Reading a nanobody interface on a HypC-family chaperone

A cysteine sits just behind the opening methionine of the target, a HypC/HybG/HupF family hydrogenase formation chaperone from Clostridia. Beside it lie strands and a helix studded with leucines and glutamates. All structures and outcomes here are computed predictions, untested by experiment.

The target: MCVALPGRVVSVEGTTAAVDFQGNTVRAEAGLVRVKPGDQVLVHAGCILQVLSETEGRQLRELFEELEEIAGEGNS

The starting nanobody, numbered sequentially: QVQLQESGGGLVQAGDSLRLSCAASGRTSRIADMGWFRQAPGKEREFVAGILTIVGYTHYADFVKGRFTISRDNVKNTVYLQMNSLKPEDTAVYYCAASRRMGLSYEPEDYNYWGQGTQVTVSS

In silico complex, binder last:
């Protein structure tokens, strides 16, 4: 079960794209959503679900960081 | 830490529409997904619909296609479930749920917070 994380498209090859997640690049399916290098995208279960605005990307990264802090502090 | 309050349930006739609301309060900045489950008597609680809070991406159980629509008011931290073409088999207690899990969630154990439920009864 994968988390939905924001990433940035590095390259596009056919119906797949290379997406960077903080230095870790993985391939994701891009057939349902048109993407280009530089786009911020939401990826879940190996698929690009949506192109994100800069605001949405920032908000998702902030949420991820906050949830990581909660997990580290043991506060639910 | 997060409280969820459902409203909008009631008794309706088959074919009618009904709109459920769920207001979230408390530490809502940490909610990644909100959604609806339902539980009919003698059945397990089952997923109905969900929406990711920041980007608004929606996901639905197969039985919902075309009849129910989930939406969200980001300013009010409120989600809605518009239920159209209701059938007697839609009769259930509907629960609002919220998750701190970043991903598409479909199982009750993926959700951290639950409302008290609102009864929807559809008579033939």
């Amino acid at each position: 079960m994968c988390v939905a994380l924001p990433g940035r498209v590095v390259s596009v090859e056919g119906t797949t794209a290379a997406v960077d997640f903080q230095g870790n690049t993985v391939r994701a399916e891009a057939g349902l959503v048109r993407v280009k290098p530089g786009d911020q995208v939401l990826v879940h279960a190996g698929c690009i679900l949506q192109v994100l605005s800069e605001t949405e990307g920032r908000q998702l990264r902030e949420l991820f960081e906050e949830l990581e802090e909660i997990a580290g502090e043991g506060n639910s | 830490q997060v409280q969820l309050q459902e409203s909008g349930g009631g008794l309706v006739q088959a074919g009618d529409s009904l709109r459920l609301s769920c207001a979230a309060s408390g530490r809502t900045s940490r909610i990644a997904d909100m959604g609806w489950f339902r539980q009919a008597p003698g059945k397990e609680r089952e997923f109905v619909a969900g929406i990711l809070t920041i980007v608004g991406y929606t996901h639905y159980a197969d039985f919902v296609k075309g009849r129910f629509t989930i939406s969200r008011d980001n300013v009010k931290n409120t989600v809605y479930l518009q239920m159209n073409s209701l059938k007697p088999e839609d009769t259930a207690v509907y629960y609002c749920a919220a998750s701190r899990r970043m991903g598409l969630s479909y199982e009750p154990e993926d959700y951290n917070y639950w409302g008290q439920g609102t009864q929807v009864t559809v008579s033939s």

The nanobody's CDR1 loop meets the helix, CDR2 spans helix and strands, and CDR3 reaches the target's N-terminus. Substitutions are always in the binder and are made on the current lead, initially this starting design.

Do glycine 103 to tyrosine and leucine 104 to isoleucine together enhance, reduce or preserve predicted affinity? In CDR3, the glycine grazes target Cys2, Val3, Ala4 and His44, and the leucine rests against His44. They reduce it greatly. No reliable pose emerges. The ring may be too bulky, but either substitution could be responsible.

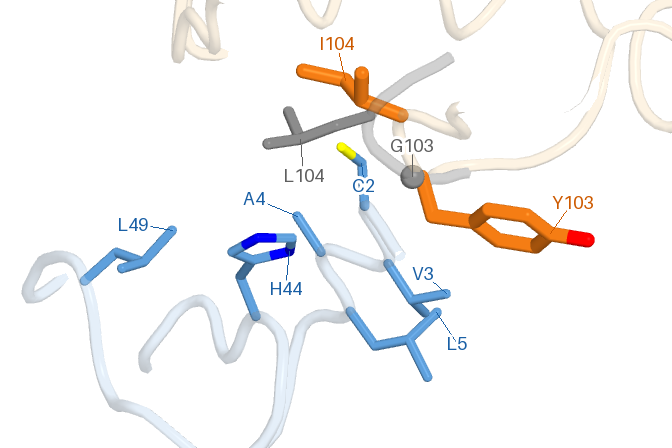
Glycine 103 to tyrosine and leucine 104 to isoleucine, with old side chains gray, new ones orange and target residues, including Cys2 and His44, blue. The close-ups each come from a single predicted structure, whose polar contacts are dashed; some don't hold up in repeat predictions, and the text doesn't count them.

Does valine 55 to histidine loosen the predicted hold? This CDR2 valine nestles among target Gln50, Leu52, Glu56 and Leu60. Yes, considerably. The binder has no dependable placement, suggesting that an imidazole ring is too large for this niche.

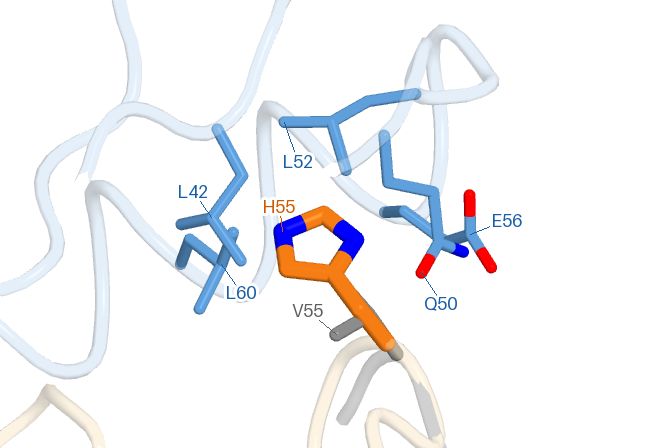
Valine 55 to histidine, overlaid on the earlier pose, with target Gln50, Leu52, Glu56 and Leu60.

How would a candidate differing only by alanine 32 to arginine compare? This CDR1 alanine just brushes target Leu63. Its predicted affinity is far lower, and its position is uncertain. A long, charged side chain probably fits poorly against the leucine.

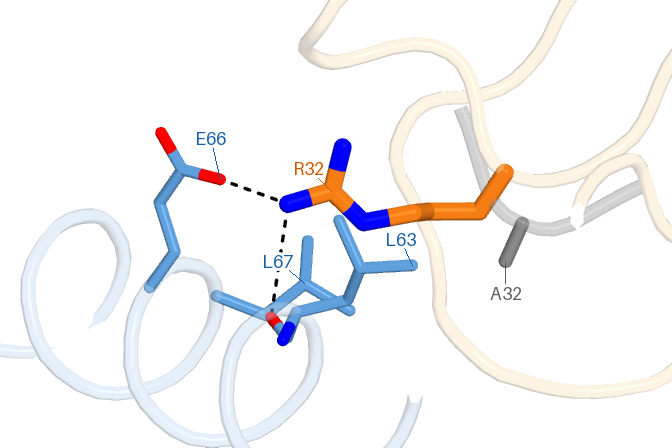
Alanine 32 to arginine, with target Leu63, Glu66 and Leu67.

Is methionine 102 to valine expected to bind more strongly or more weakly? This CDR3 methionine lies against target Leu63, Phe64 and Leu67, and its backbone hydrogen-bonds to that of Ala4. More weakly, with no convincing pose. Valine is also hydrophobic, but likely lacks the reach to fill this space.

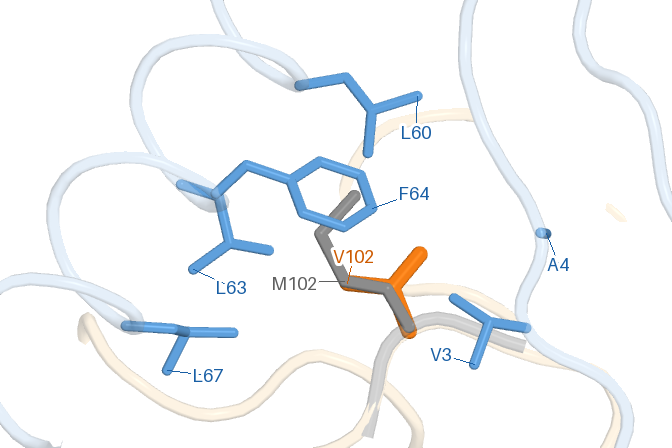
Methionine 102 to valine, with target Ala4, Leu63, Phe64 and Leu67.

Do leucine 52 to arginine and tyrosine 57 to glutamate compromise predicted binding? In CDR2, the leucine skims target Leu42 and the tyrosine leans on Leu49. Yes, severely, and no trustworthy complex forms. Charges may be unwelcome on these greasy strands, though the pairing hides each substitution's share.

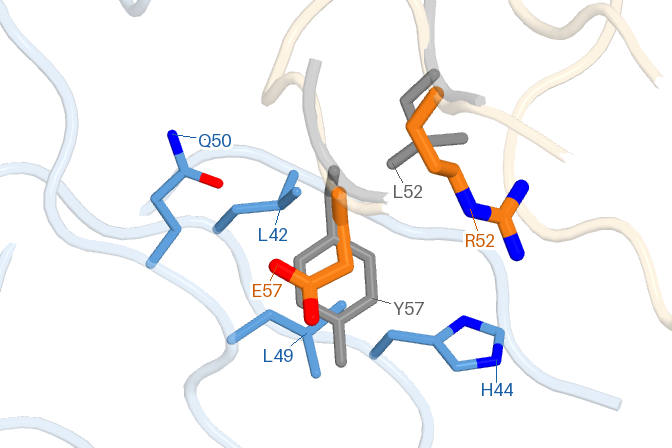
Leucine 52 to arginine and tyrosine 57 to glutamate, overlaid on the earlier pose, with target Leu42 and Leu49.

Does leucine 52 to tyrosine alone raise, lower or preserve predicted affinity? The binder's leucine has only its faint contact with target Leu42. It lowers it sharply, leaving the pose unresolved. Since this replacement is uncharged, the position may simply lack room for larger side chains.

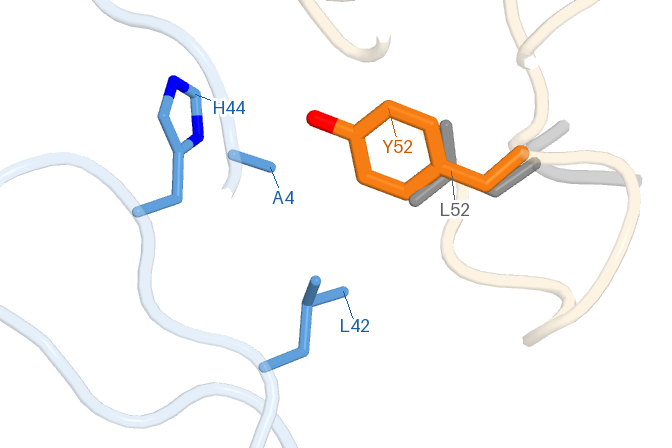
Leucine 52 to tyrosine, with target Ala4, Leu42 and His44.

Does serine 29 to asparagine reduce the modelled grip? This CDR1 serine lightly touches target Leu63 and Glu66. No, it is about the same. Asparagine makes the same glancing contacts, as might be expected at the interface's rim, and the lead keeps serine.

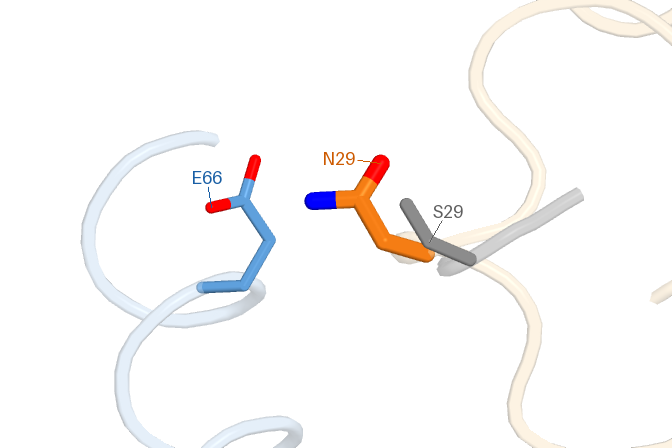
Serine 29 to asparagine, with target Glu66.

How would a candidate with only glycine 103 to glutamate compare? The glycine sits close to target Cys2, Val3, Ala4 and His44. Predicted affinity is lower, with no settled pose. Like the tyrosine candidate, it suggests that CDR3 has little space for a side chain here.

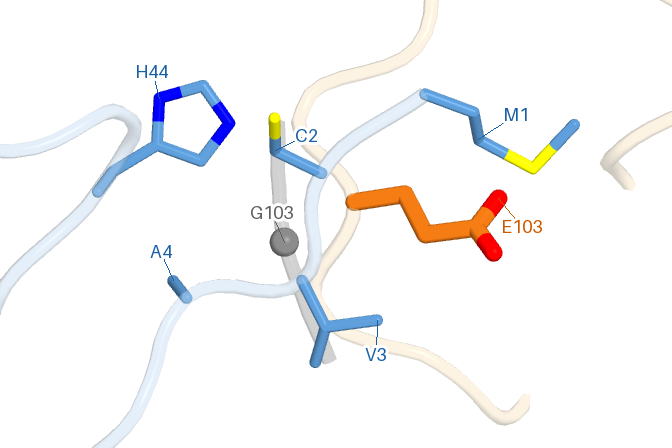
Glycine 103 to glutamate, with target Cys2, Val3, Ala4 and His44.

Is valine 55 to threonine a stronger or weaker binder in the prediction? The valine contacts target Gln50, Leu52, Glu56 and Leu60. Stronger, and it becomes the current lead. Threonine gives up target Leu52, keeps the other neighbours and hydrogen-bonds to Gln50. Binder Tyr57 now also meets Gln50, and binder Met102 reaches Leu60. Unlike histidine, threonine probably succeeds by adding a polar group while keeping valine's shape.

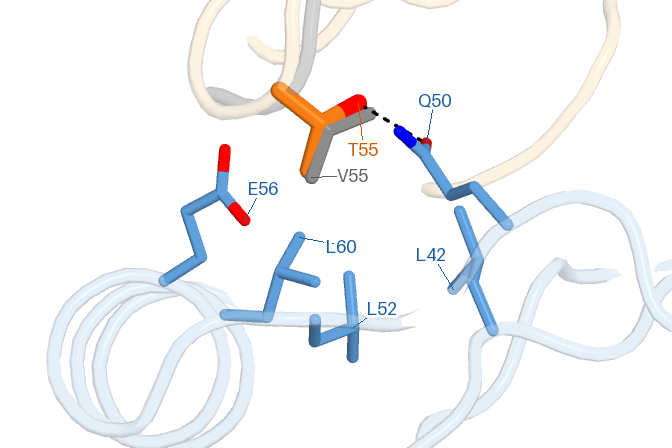
Valine 55 to threonine, with target Gln50, Leu52, Glu56 and Leu60.

Do arginine 100 to tryptophan and arginine 101 to leucine impair predicted binding? In the current lead's CDR3, Arg100 grazes target Leu67 and Ile70, while Arg101 lies on Met1 and hydrogen-bonds to the Cys2 backbone. No, they strengthen it, and both are carried forward. Tryptophan only brushes Leu67, while leucine trades the hydrogen bond for contact with Val3 alongside Met1. Binder Met102 settles against Ala4, and Gly103 gains a backbone hydrogen bond to His44.

Some packing is lost: binder Arg30 against target Glu66, Thr55 against Leu60, and Met102 against Leu63. Hydrophobic residues plausibly suit this nonpolar patch better, but neither substitution can be credited alone.

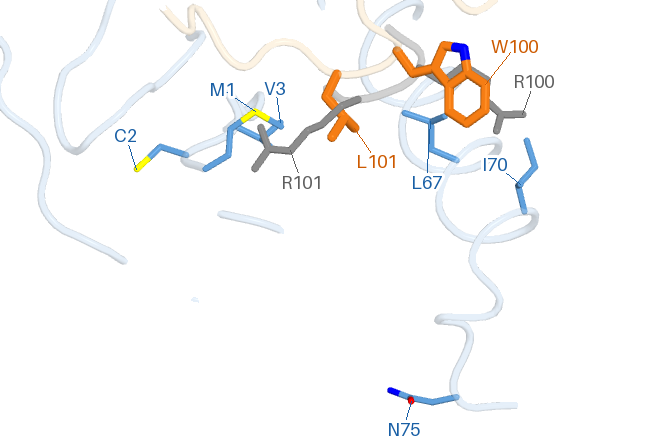
Arginine 100 to tryptophan and arginine 101 to leucine, with target Met1, Val3, Leu67 and Ile70.

Does threonine 53 to valine enhance, reduce or preserve predicted affinity? This CDR2 threonine has no lasting contact with the target. It roughly preserves it. Valine makes no such contact either and is similar in shape, which may explain the tolerance. The lead keeps threonine.

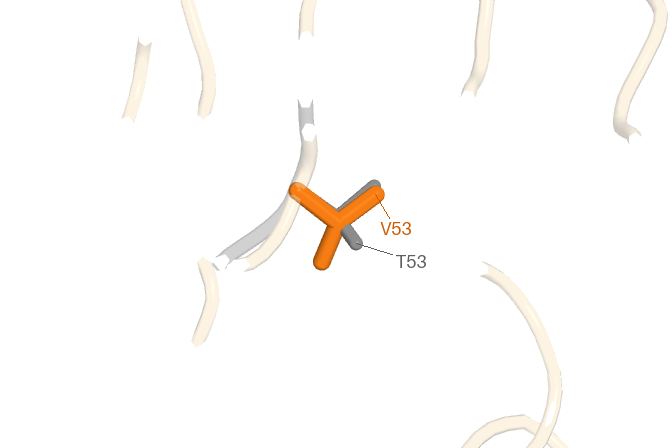
Threonine 53 to valine, with no target residue close enough to be drawn.

Does arginine 30 to glycine weaken the predicted hold? This CDR1 arginine forms a salt bridge with target Glu66 and lies against Ile70. Yes, drastically, and the binder cannot be placed reliably. Glycine offers neither charge nor packing surface, and may also loosen the loop.

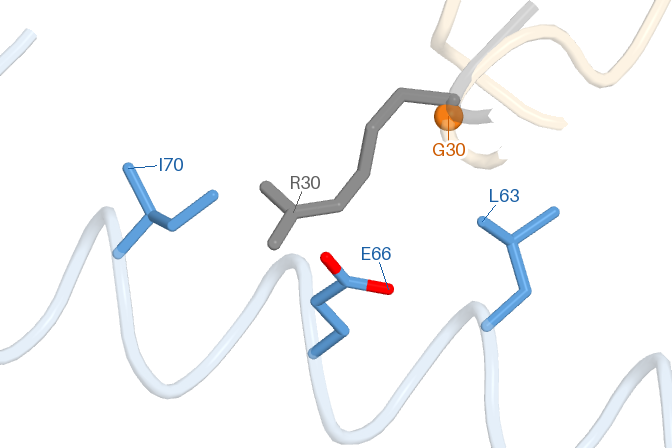
Arginine 30 to glycine, with target Leu63, Glu66 and Ile70.

How would a candidate differing only by aspartate 33 to glutamate compare? This CDR1 aspartate makes no persistent target contact. Its predicted affinity is higher, and it becomes the current lead. Glutamate also stays clear of the target, although binder Arg30 regains its packing against Glu66. Direct contacts do not explain the gain; a shift in the loop might.

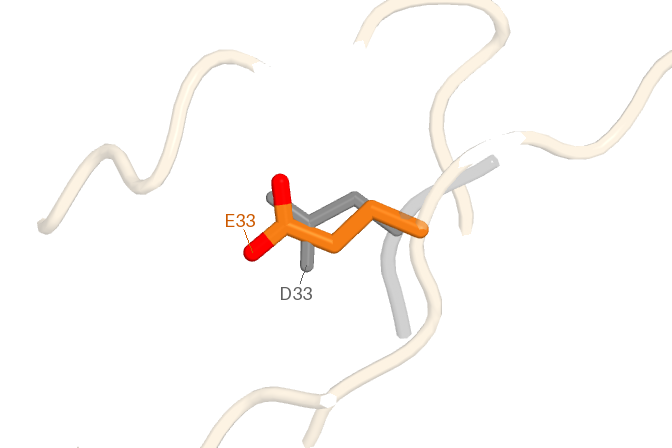
Aspartate 33 to glutamate, with no target residue close enough to be drawn.

Is a candidate with arginine 30 to serine and threonine 55 to arginine expected to bind more strongly or more weakly? The arginine engages target Glu66 and Ile70; the threonine hydrogen-bonds to Gln50 and touches Glu56. Far more weakly, with no credible pose. The lost salt bridge or crowding at binder position 55 could account for it, as could both.

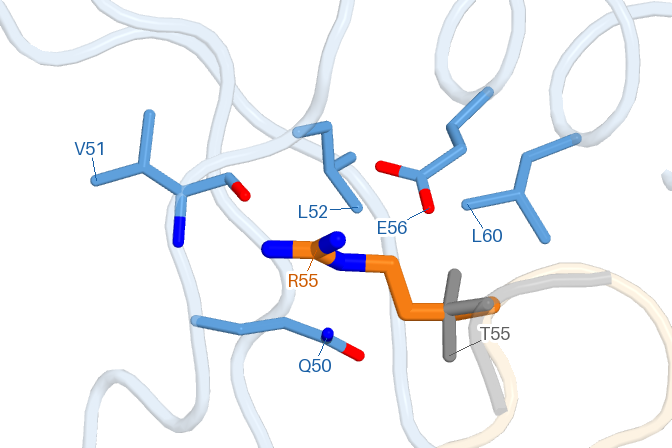
Threonine 55 to arginine, overlaid on the earlier pose, with target Gln50, Glu56 and Leu60.

Does isoleucine 54 to proline compromise predicted binding? This CDR2 isoleucine fits against target Glu56, Gln59, Leu60 and Leu63. Yes, badly. Proline retains only Leu60, and binder Met102 loses contact with Leu42. The compact ring covers less of the helix and may distort the loop.

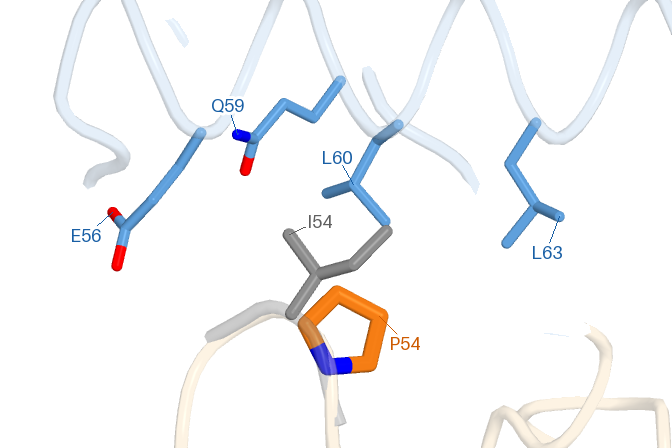
Isoleucine 54 to proline, with target Glu56, Gln59, Leu60 and Leu63.

Does tyrosine 57 to alanine raise, lower or preserve predicted affinity? The ring lies across target Leu49 and Gln50. It lowers it greatly, and no stable placement is found. Alanine, like the earlier glutamate, presumably cannot replace that broad aromatic surface.

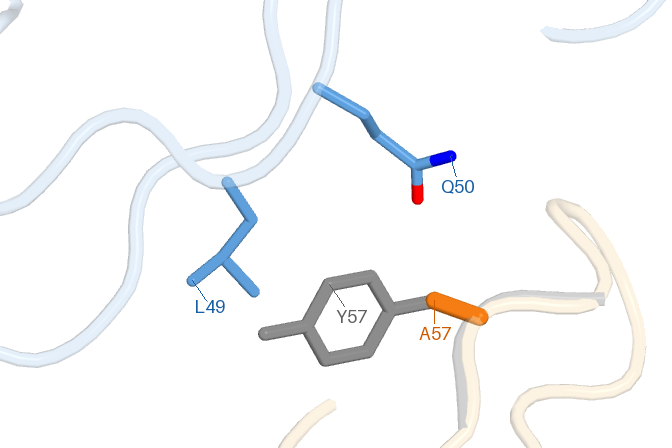
Tyrosine 57 to alanine, overlaid on the earlier pose, with target Leu49 and Gln50.

Do arginine 30 to glycine and isoleucine 54 to proline together reduce the predicted hold? The arginine meets target Glu66 and Ile70, and the isoleucine covers the helix from Glu56 to Leu63. Yes, greatly, leaving the pose in doubt. Each is damaging alone, and together they likely release both loops from the helix.

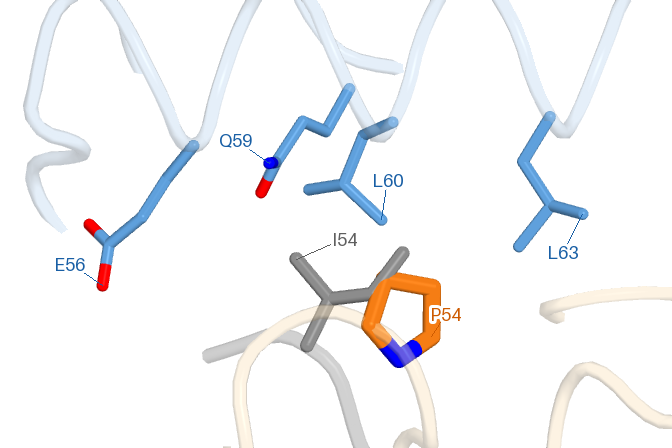
Isoleucine 54 to proline, with target Glu56, Gln59, Leu60 and Leu63.

The best design combines valine 55 to threonine, arginine 100 to tryptophan, arginine 101 to leucine and aspartate 33 to glutamate. It is predicted to bind far better than the start, with moderate confidence in its interface.

Its sequence: QVQLQESGGGLVQAGDSLRLSCAASGRTSRIAEMGWFRQAPGKEREFVAGILTITGYTHYADFVKGRFTISRDNVKNTVYLQMNSLKPEDTAVYYCAASWLMGLSYEPEDYNYWGQGTQVTVSS

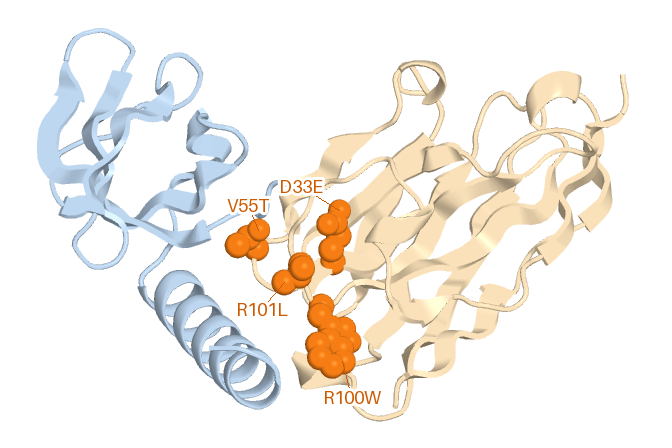
The final complex, with the target pale blue, the binder pale orange and side chains that differ from the start as orange spheres.

Along the target's helix, the predictions favor positive charge and hydrophobic cover. Binder Arg30, joined by Arg27 in the final model, pairs with target Glu66. Binder Ile54 covers Leu60 and Leu63, a small Ala32 fits against Leu63, and Trp100 now rests on Leu67 and Ile70. On the strands, they favor a compact hydrogen-bonding Thr55 for target Gln50 and an aromatic Tyr57 over Leu49.

Near the target's N-terminus, they favor binder Leu101, tested only alongside Trp100, against Met1 and Val3. The long, flexible binder Met102 reaches target Ala4, Leu42 and Leu60, while Gly103 and Leu104 lie beside His44. Away from the target, glutamate is preferred to aspartate at binder position 33, for unclear reasons.

Binder positions 29 and 53 tolerate the conservative substitutions tried. The predictions argue against added bulk at 32, 52, 55 and 103, proline at 54, and shorter side chains at 30, 57 and 102.